The binder covers a largely nonpolar patch of tartronate semialdehyde reductase from Pseudomonadota, where a helix lies beside several strands and loops supply polar and charged groups around the rim.

Target sequence: MKLGFIGLGIMGSPMAINLARAGHQLHVTTIGPVADELLSLGAVNVETARQVTEFADIIFIMVPDTPQVEEVLFGEHGCAKTSLQGKTIVDMSSISPIETKRFAQRVNEMGADYLDAPVSGGRNRGA

The starting design is a helical minibinder of 94 residues: MSAAERRRLAKRALVRIDIKQFEFEQEVEDFLENEPLSDEDRRSFARQAEAIADALKSVVKGDLPDDELLREFEEVEKRIDALKEKIKKYKEEN

Structure prediction before any mutation:
């Protein structure tokens, strides 16, 4: 599948690598470096969430908090700056439940599915 | 079921499996690091976890039709759940 992954921190990077190891084509963006293994598996590092969204059918978001999710979705270079029709947004970030509902409603109005899929690990590696 | 709905379910299954794989890998790592296991038991659980990871990679690598993909994801989910149960029972007996 054509996949997007936004946010490659401690939890996001291993999850993106798992998808790339499975043979999915990834376009990725993150603050900071992209893991060498991910690039060697053929992932394409792009500058913006919009560019990730232009490529992908499913866009994974794994960023620290509510303000970062909002910027990724709706900011100047965000996912919503290109067509969302028929796409799936997967919000794996740990954010406010009230804001999650608001983001989901806006994304749904733009023609995409919004999945709130927080990751349960109980681990704080690198925290 | 329409082709569009089947595609939607396949996307959701991929998301579910990726999260479940990550959470499972964290659980296995924690178990192997923190449980007083013999070297033999540690290697046995690690091999079982690796076999599941290989099965996931094999399933999602191919160009399977969406309904076949959904079935294959469901089968791997069962294997994940089975190994998680073995770990739980091991911890309860020790």
């Amino acid at each position: 599948m054509k996949l997007g992954f936004i946010g490659l921190g401690i939890m996001g990077s291993p999850m993106a690598i798992n998808l790339a190891r499975a043979g999915h084509q990834l376009h990725v963006t993150t603050i900071g470096p992209v893991a060498d293994e991910l690039l060697s598996l053929g992932a394409v590092n792009v500058e913006t969430a919009r560019q990730v969204t232009e490529f992908a059918d499913i866009i994974f978001i794994m960023v620290p908090d509510t303000p970062q999710v909002e910027e990724v979705l709706f900011g100047e270079h965000g996912c919503a700056k290109t067509s969302l029709q028929g796409k799936t947004i997967v919000d794996m970030s740990s954010i406010s439940p009230i804001e999650t509902k608001r983001f989901a409603q806006r994304v749904n109005e733009m023609g995409a599915d919004y999945l709130d899929a927080p990751v349960s690990g109980g681990r704080n590696r690198g925290a | 079921m329409s082709a569009a709905e089947r595609r939607r379910l396949a996307k959701r299954a991929l998301v579910r499996i990726d999260i479940k794989q990550f959470e499972f890998e964290q659980e296995v790592e924690d178990f192997l690091e923190n449980e007083p296991l013999s070297d033999e038991d540690r290697r046995s659980f690690a091999r079982q976890a690796e076999a599941i990871a290989d099965a996931l990679k094999s399933v999602v690598k191919g160009d399977l039709p969406d309904d076949e993909l959904l079935r294959e994801f469901e089968e791997v989910e069962k294997r994940i759940d089975a190994l998680k149960e073995k770990i739980k029972k091991y911890k309860e007996e020790n």

Its first helix lies across the patch, and its second meets the end of the target's helix. Every structure and binding effect here comes from calculation, not experiment.

What happens when the binder's Arg12, in the first helix, is swapped to Tyr?

Result: Computed binding goes down sharply. Arg12 rests against the target's Leu115, but the variant cannot be placed reliably on the target. A rigid ring may fit this strand less well than a flexible, charged chain. The starting design remains the current lead.

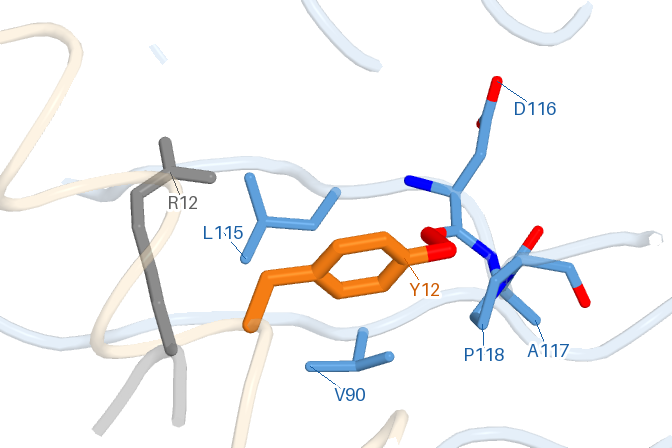
Arg12 to Tyr near the target's Val90, Leu115 and Asp116, with the old side chain gray, the new one orange and target residues blue. These views use one predicted model apiece and draw its polar contacts as dashes; some don't hold up in repeat predictions, and the text doesn't count them.

What about three first-helix swaps together: Arg8 to Leu, Val15 to Ile and Phe22 to Gly?

Result: The design ranks far worse and is dropped. In the lead, Arg8 forms a salt bridge with target Asp113, Val15 sits on target Phe60 and Val90, and Phe22 covers target Met11, Pro14, Met15 and Val119. No dependable bound structure emerges for the variant. Lost charge, crowding or the missing ring could each contribute.

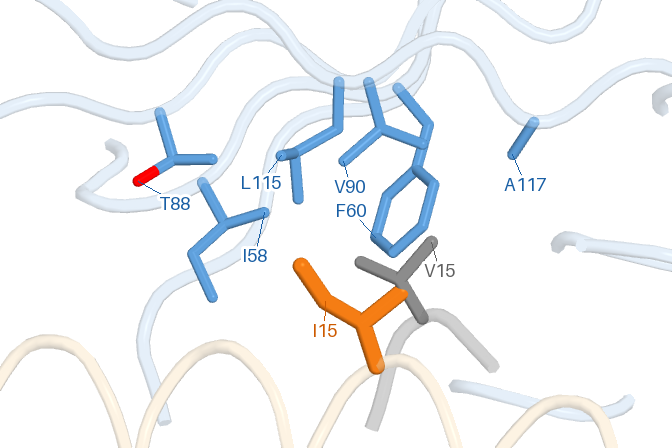
Val15 to Ile beside the target's Ile58, Phe60, Val90 and Leu115.

How does Lys11 to Phe fare?

Result: The calculation strongly disfavors it, so lysine stays. This first-helix residue lies against the target's Ile58, and with phenylalanine the binder's position becomes uncertain. A nonpolar neighbor apparently does not guarantee a place for a ring.

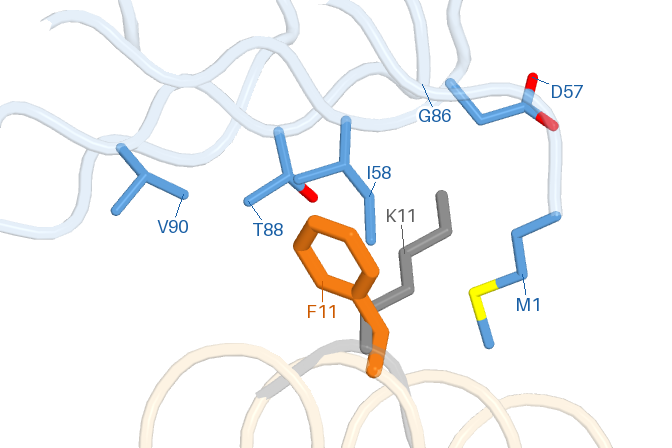
Lys11 to Phe, overlaid on the earlier design's pose, near the target's Asp57, Ile58 and Gly86.

What does Lys84 to Gln do in the third helix?

Result: The design is predicted to bind much more tightly and becomes the current lead. Neither side chain keeps a contact with the target, and elsewhere binder Gln26 loses touch with target Arg123. The contacts do not explain the gain.

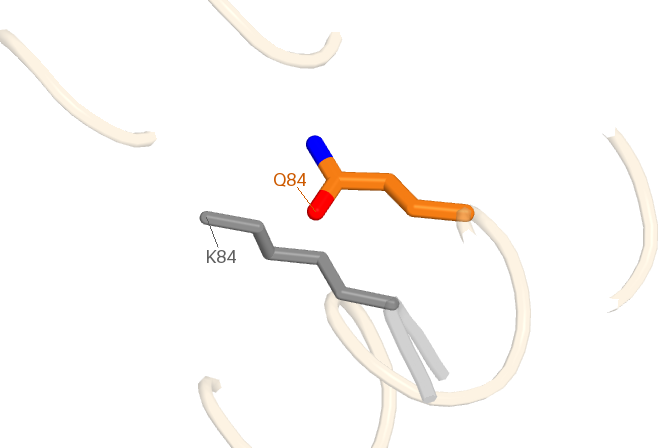
Lys84 to Gln, with no target residue near enough to draw.

What follows from Phe22 to Val, Glu23 to Asp and Glu29 to Gln, all in the first helix?

Result: Computed binding is about the same, and the swaps are not kept. Val22 retains the target's Pro14 and Met15 but not Met11 or Val119. Glu23 touches target Val119 and hydrogen-bonds to the Ser120 backbone, whereas Asp23 only grazes Arg123. Position 29 has no lasting contact either way. The binder shifts, and its Ile19 leaves target Ala117. Why these losses cost so little is unclear.

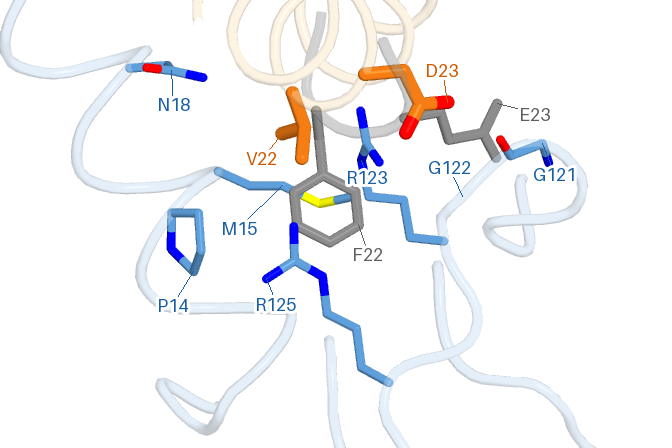
Phe22 to Val and Glu23 to Asp, with the target's Pro14, Met15, Asn18 and Arg123.

How does Leu64 to Gln, in a binder loop, compare?

Result: The modelled interaction gets weaker, so leucine remains. Leu64 leans on the target's Met1, a contact glutamine does not hold. The polar amide probably makes a poorer partner for methionine.

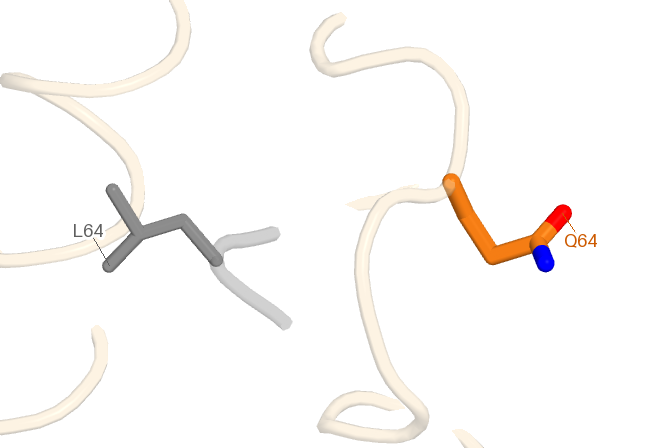
Leu64 to Gln, with the old binder overlaid on the new pose and no target residue near enough to draw.

What is the effect of Glu25 to Ser in the first helix?

Result: This design is predicted to bind much more weakly and is set aside. Glu25 hydrogen-bonds to Asn18 on the target's helix, while serine makes no lasting contact, probably because it is too short to reach.

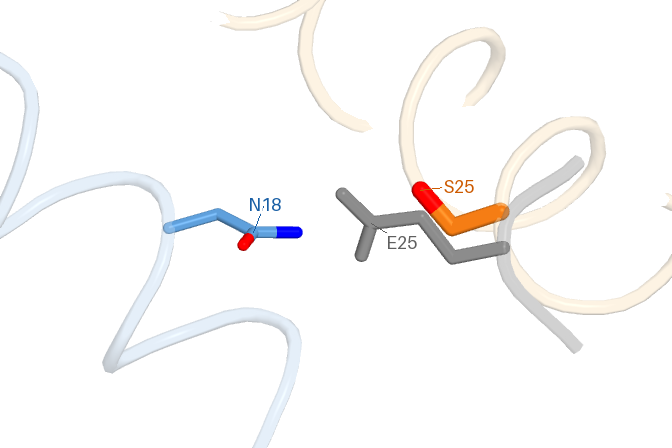
Glu25 to Ser beside the target's Asn18.

And Gln21 to Glu, one helical turn away?

Result: Computed binding goes up, and Glu21 joins Gln84 in the current lead. Glutamine simply rests against the target's Asn18, whereas glutamate, a good acceptor, hydrogen-bonds to it. That bond may explain the gain, though other contacts change too. Binder Val15 gains target Ile58, and binder Asp18 touches and hydrogen-bonds to target His24. Meanwhile binder Ile19 loses target Ala117 and Val119, and binder Phe22 loses target Met11.

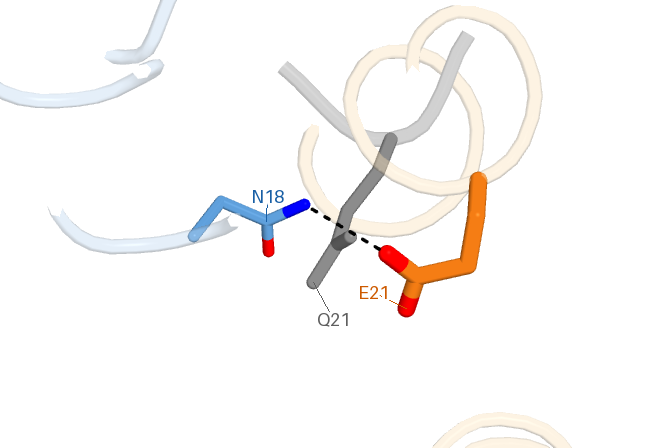
Gln21 to Glu beside the target's Asn18.

What comes of one swap in each helix: Glu21 to Leu, Leu56 to Lys and Leu69 to Met?

Result: The combination is heavily disfavored by the calculation and is dropped. In the lead, Glu21 bonds to target Asn18, Leu56 sits against target Ala22, and Leu69 brushes target Met1. The variant has no trustworthy placement. Removing a hydrogen-bond acceptor and putting charge on a nonpolar contact are both plausible causes.

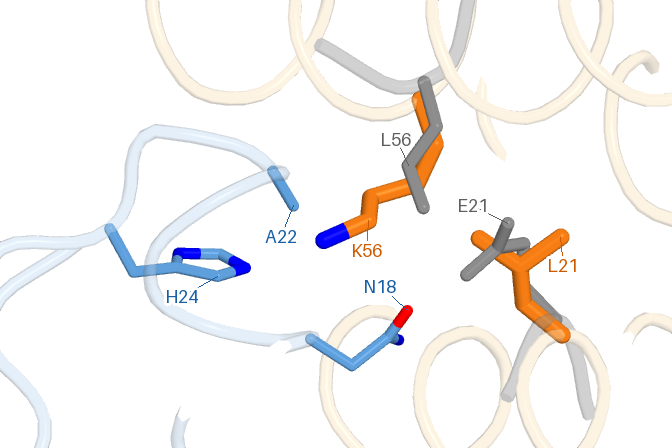
Leu56 to Lys and Glu21 to Leu, overlaid on the earlier design's pose, near the target's Asn18, Ala22 and His24.

How does the first helix respond to Glu27 to Ile?

Result: Computed binding falls steeply, and glutamate stays. Glu27 has no persistent target contact, yet the variant finds no clear binding position. The contacts offer no explanation.

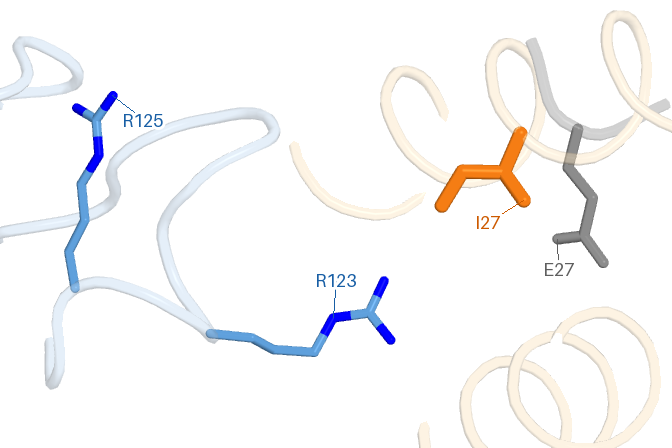
Glu27 to Ile, with the target's Arg123 and Arg125.

What if Ile19 to Phe in the first helix is combined with Lys57 to Ala and Val60 to Arg in the second?

Result: The modelled interaction gets much weaker, and none of the swaps is kept. In the lead, Ile19 meets target Met92, Lys57 touches target Ala22, and Val60 fits against target Ala22, Gly23 and His24. Where the variant sits is uncertain. The larger side chains at 19 and 60 may crowd the interface, but the three effects cannot be separated.

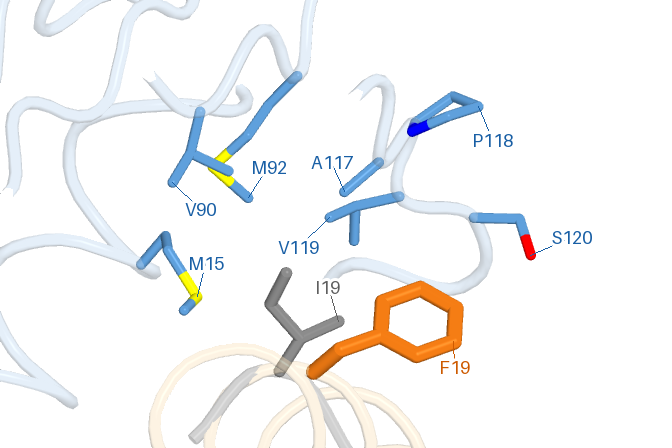
Ile19 to Phe, overlaid on the earlier design's pose, near the target's Met15, Met92 and Ala117.

What does Glu29 to Gln do on its own?

Result: The modelled interaction barely changes, and the lead stands. Here Glu29 forms a salt bridge with the target's Arg123, which neutral glutamine gives up. Such a pair may be worth little when water competes for both charges.

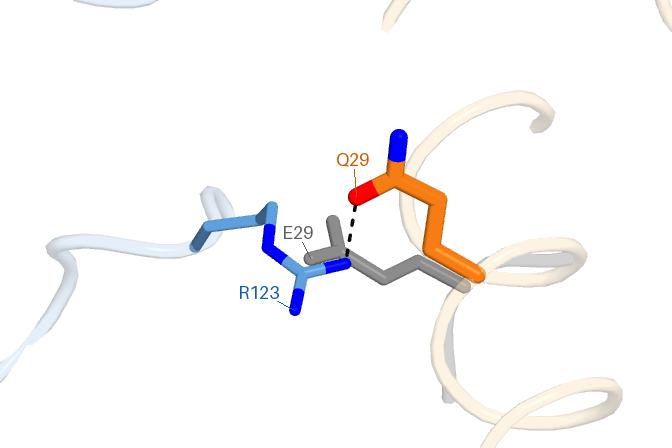
Glu29 to Gln near the target's Arg123.

What about Leu14 to Ile, which moves a side-chain branch in the first helix?

Result: The calculation favors it, and it is carried forward. Leucine touches the target's Met1, His24 and Ile58, while isoleucine keeps only Met1. Binder Arg8 also settles against target Asp113, its salt-bridge partner. The new shape may let the helix seat better, despite making less contact itself.

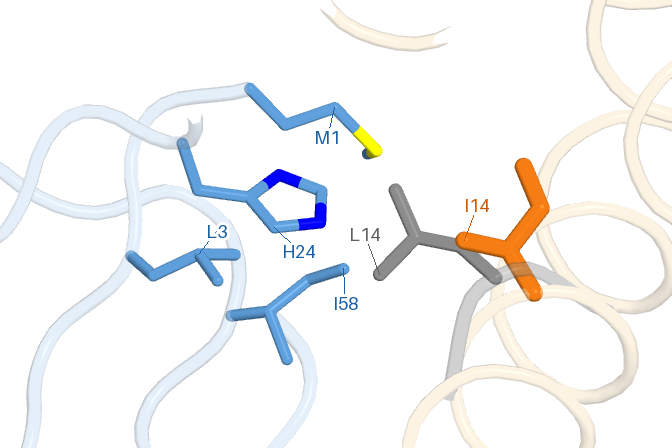
Leu14 to Ile among the target's Met1, Leu3, His24 and Ile58.

How does Gln26 to Met fare, farther along that helix?

Result: It ranks about level with the lead and is not adopted. Gln26 has no stable contact, while methionine reaches the target's Met11 and Gly121. Extra packing at this edge seems to add little.

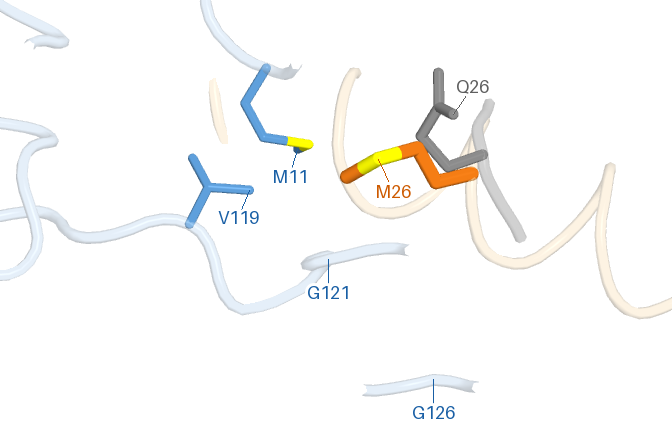
Gln26 to Met near the target's Met11, Val119 and Gly121.

What happens with Asp30 to Glu, also in the first helix?

Result: Computed binding holds roughly steady, so aspartate stays. Asp30 lies against the target's Arg123 and forms a salt bridge with it, but the longer glutamate keeps neither contact. Again, a single pairing with Arg123 appears dispensable.

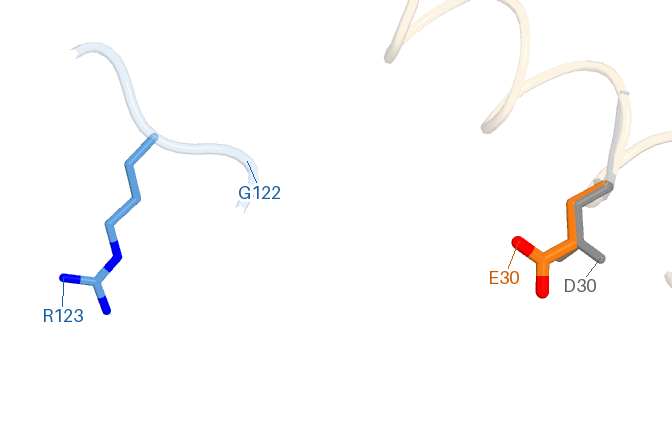
Asp30 to Glu near the target's Gly122 and Arg123.

What does Val60 to Asn do in the second helix?

Result: The design is predicted to bind more weakly, and valine is retained. Val60 nestles against the target's Ala22, Gly23 and His24, while asparagine only skims Ala22 and His24. Binder Gly62 gains backbone hydrogen bonds to target Met1 and Ala22, and Glu25 replaces Glu21 in bonding to target Asn18. However, binder Ile14 and Ile19 lose target Met1 and Met92, respectively. The new bonds apparently do not repay the lost nonpolar packing.

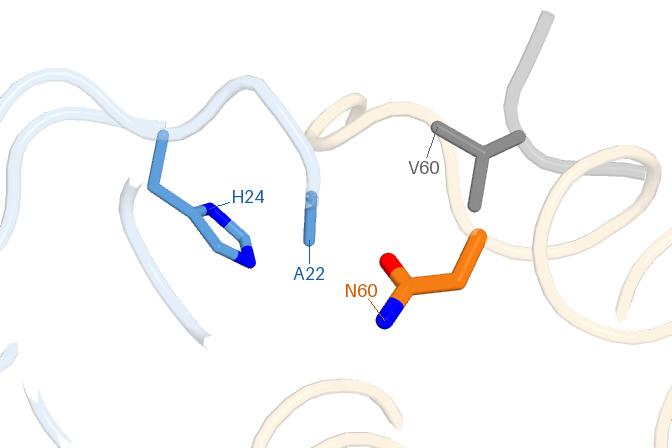
Val60 to Asn near the target's Ala22 and His24, with the old binder overlaid on the new pose.

How do Val15 to Met, Asp30 to Glu and Glu33 to Trp act together in the first helix?

Result: The design ranks far worse and is discarded. In the lead, Val15 sits among the target's Ile58, Phe60, Val90 and Leu115, and both acids pair with target Arg123. The variant cannot be positioned with confidence. Since Asp30 to Glu alone is about neutral, suspicion falls on the binder's bulkier Met15, Trp33 or both.

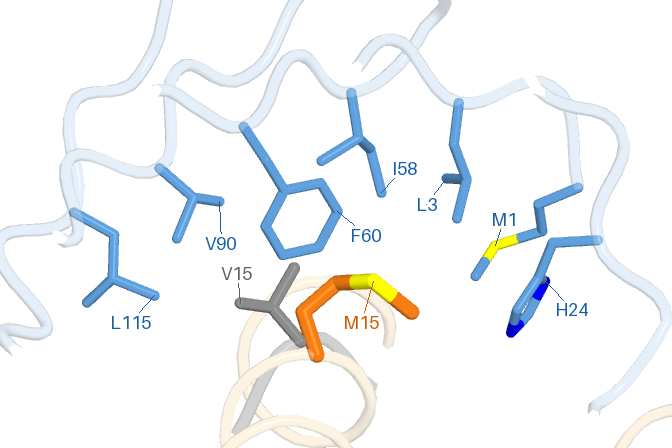
Val15 to Met among the target's Ile58, Phe60, Val90 and Leu115.

What about Arg8 to Lys, Val15 to Ala and Asp18 to Met in the same helix?

Result: The modelled interaction gets stronger, and all three swaps enter the current lead. Lys8 still touches target Asp113 but lacks the salt bridge. Ala15 loses target Phe60 and only brushes Ile58, Val90 and Leu115. Met18 keeps target Leu19 and trades aspartate's contact and hydrogen bond with His24 for packing against Leu3 and Phe60. Binder Ile14 loses target Met1. Methionine plausibly suits this greasy spot better than a charge, perhaps with alanine making room, but no swap is tested alone.

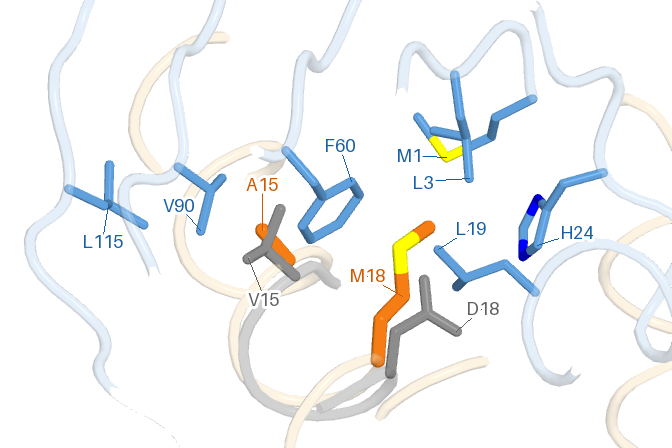
Asp18 to Met and Val15 to Ala among the target's Leu3, Leu19, His24 and Phe60.

How does Lys11 to Leu fare in the first helix?

Result: Computed binding goes far down, and lysine is kept. Lys11 lies along target Ile58 and hydrogen-bonds to the backbone of target Gly86. Leucine touches target Ile58, Thr88 and Leu115 but cannot make that bond, and the binder moves. Its Arg7 gains target Ile58, and its Lys8 reaches target Leu115 and takes over the salt bridge to target Asp113 from Arg12. Binder Met18 and Ile19 lose target Leu3 and Phe60, respectively. With phenylalanine also disfavored here, lysine's polar tip may help hold the helix in place.

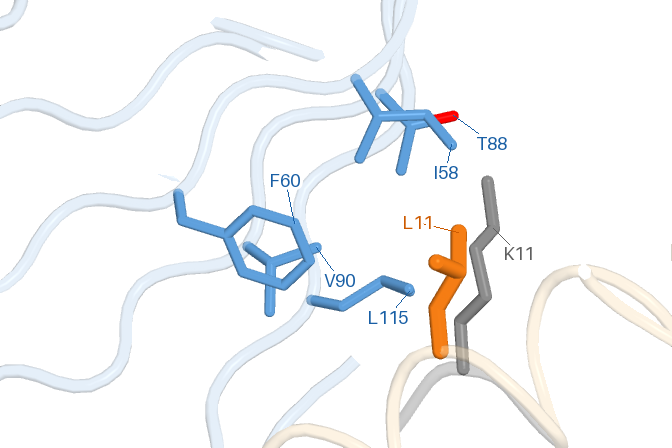
Lys11 to Leu near the target's Ile58, Thr88 and Leu115, with the old binder overlaid on the new pose.

The best design overall carries Arg8 to Lys, Leu14 to Ile, Val15 to Ala, Asp18 to Met, Gln21 to Glu and Lys84 to Gln. It is predicted to bind much more tightly than the start, through a confidently modelled interface.

Final sequence: MSAAERRKLAKRAIARIMIKEFEFEQEVEDFLENEPLSDEDRRSFARQAEAIADALKSVVKGDLPDDELLREFEEVEKRIDALQEKIKKYKEEN

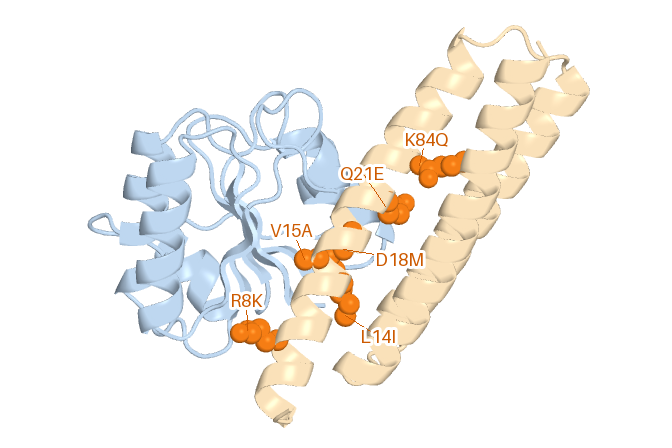
The whole final complex, with the target pale blue, the binder pale orange and the side chains that differ from the start as orange spheres.

For this target, the predictions favor a helix with a nonpolar center. Binder Met18, Ile19 and Phe22 together cover the target's Leu3, Pro14, Met15, Leu19, Phe60 and Met92, with a small side chain at binder position 15, though valine is tolerated at 22 in one combination. Nonpolar side chains at binder positions 56, 60 and 64 extend this surface toward the target's Ala22, His24 and Met1.

Around that center, the calculation favors long polar side chains: Lys11 toward the target's Gly86 backbone, Arg12 beside its Asp113 and Leu115, and glutamates at 21 and 25 within reach of its Asn18. Single salt bridges to target Arg123 seem to matter little.

The predictions argue against nonpolar replacements at binder position 11, a ring at 12, a short side chain at 25 and polar amides at 60 or 64. Added bulk at 15 or 19 is suspect too, though only tried alongside other swaps. Positions 27 and 84 show that residues with no lasting target contact can still change computed binding greatly, in either direction.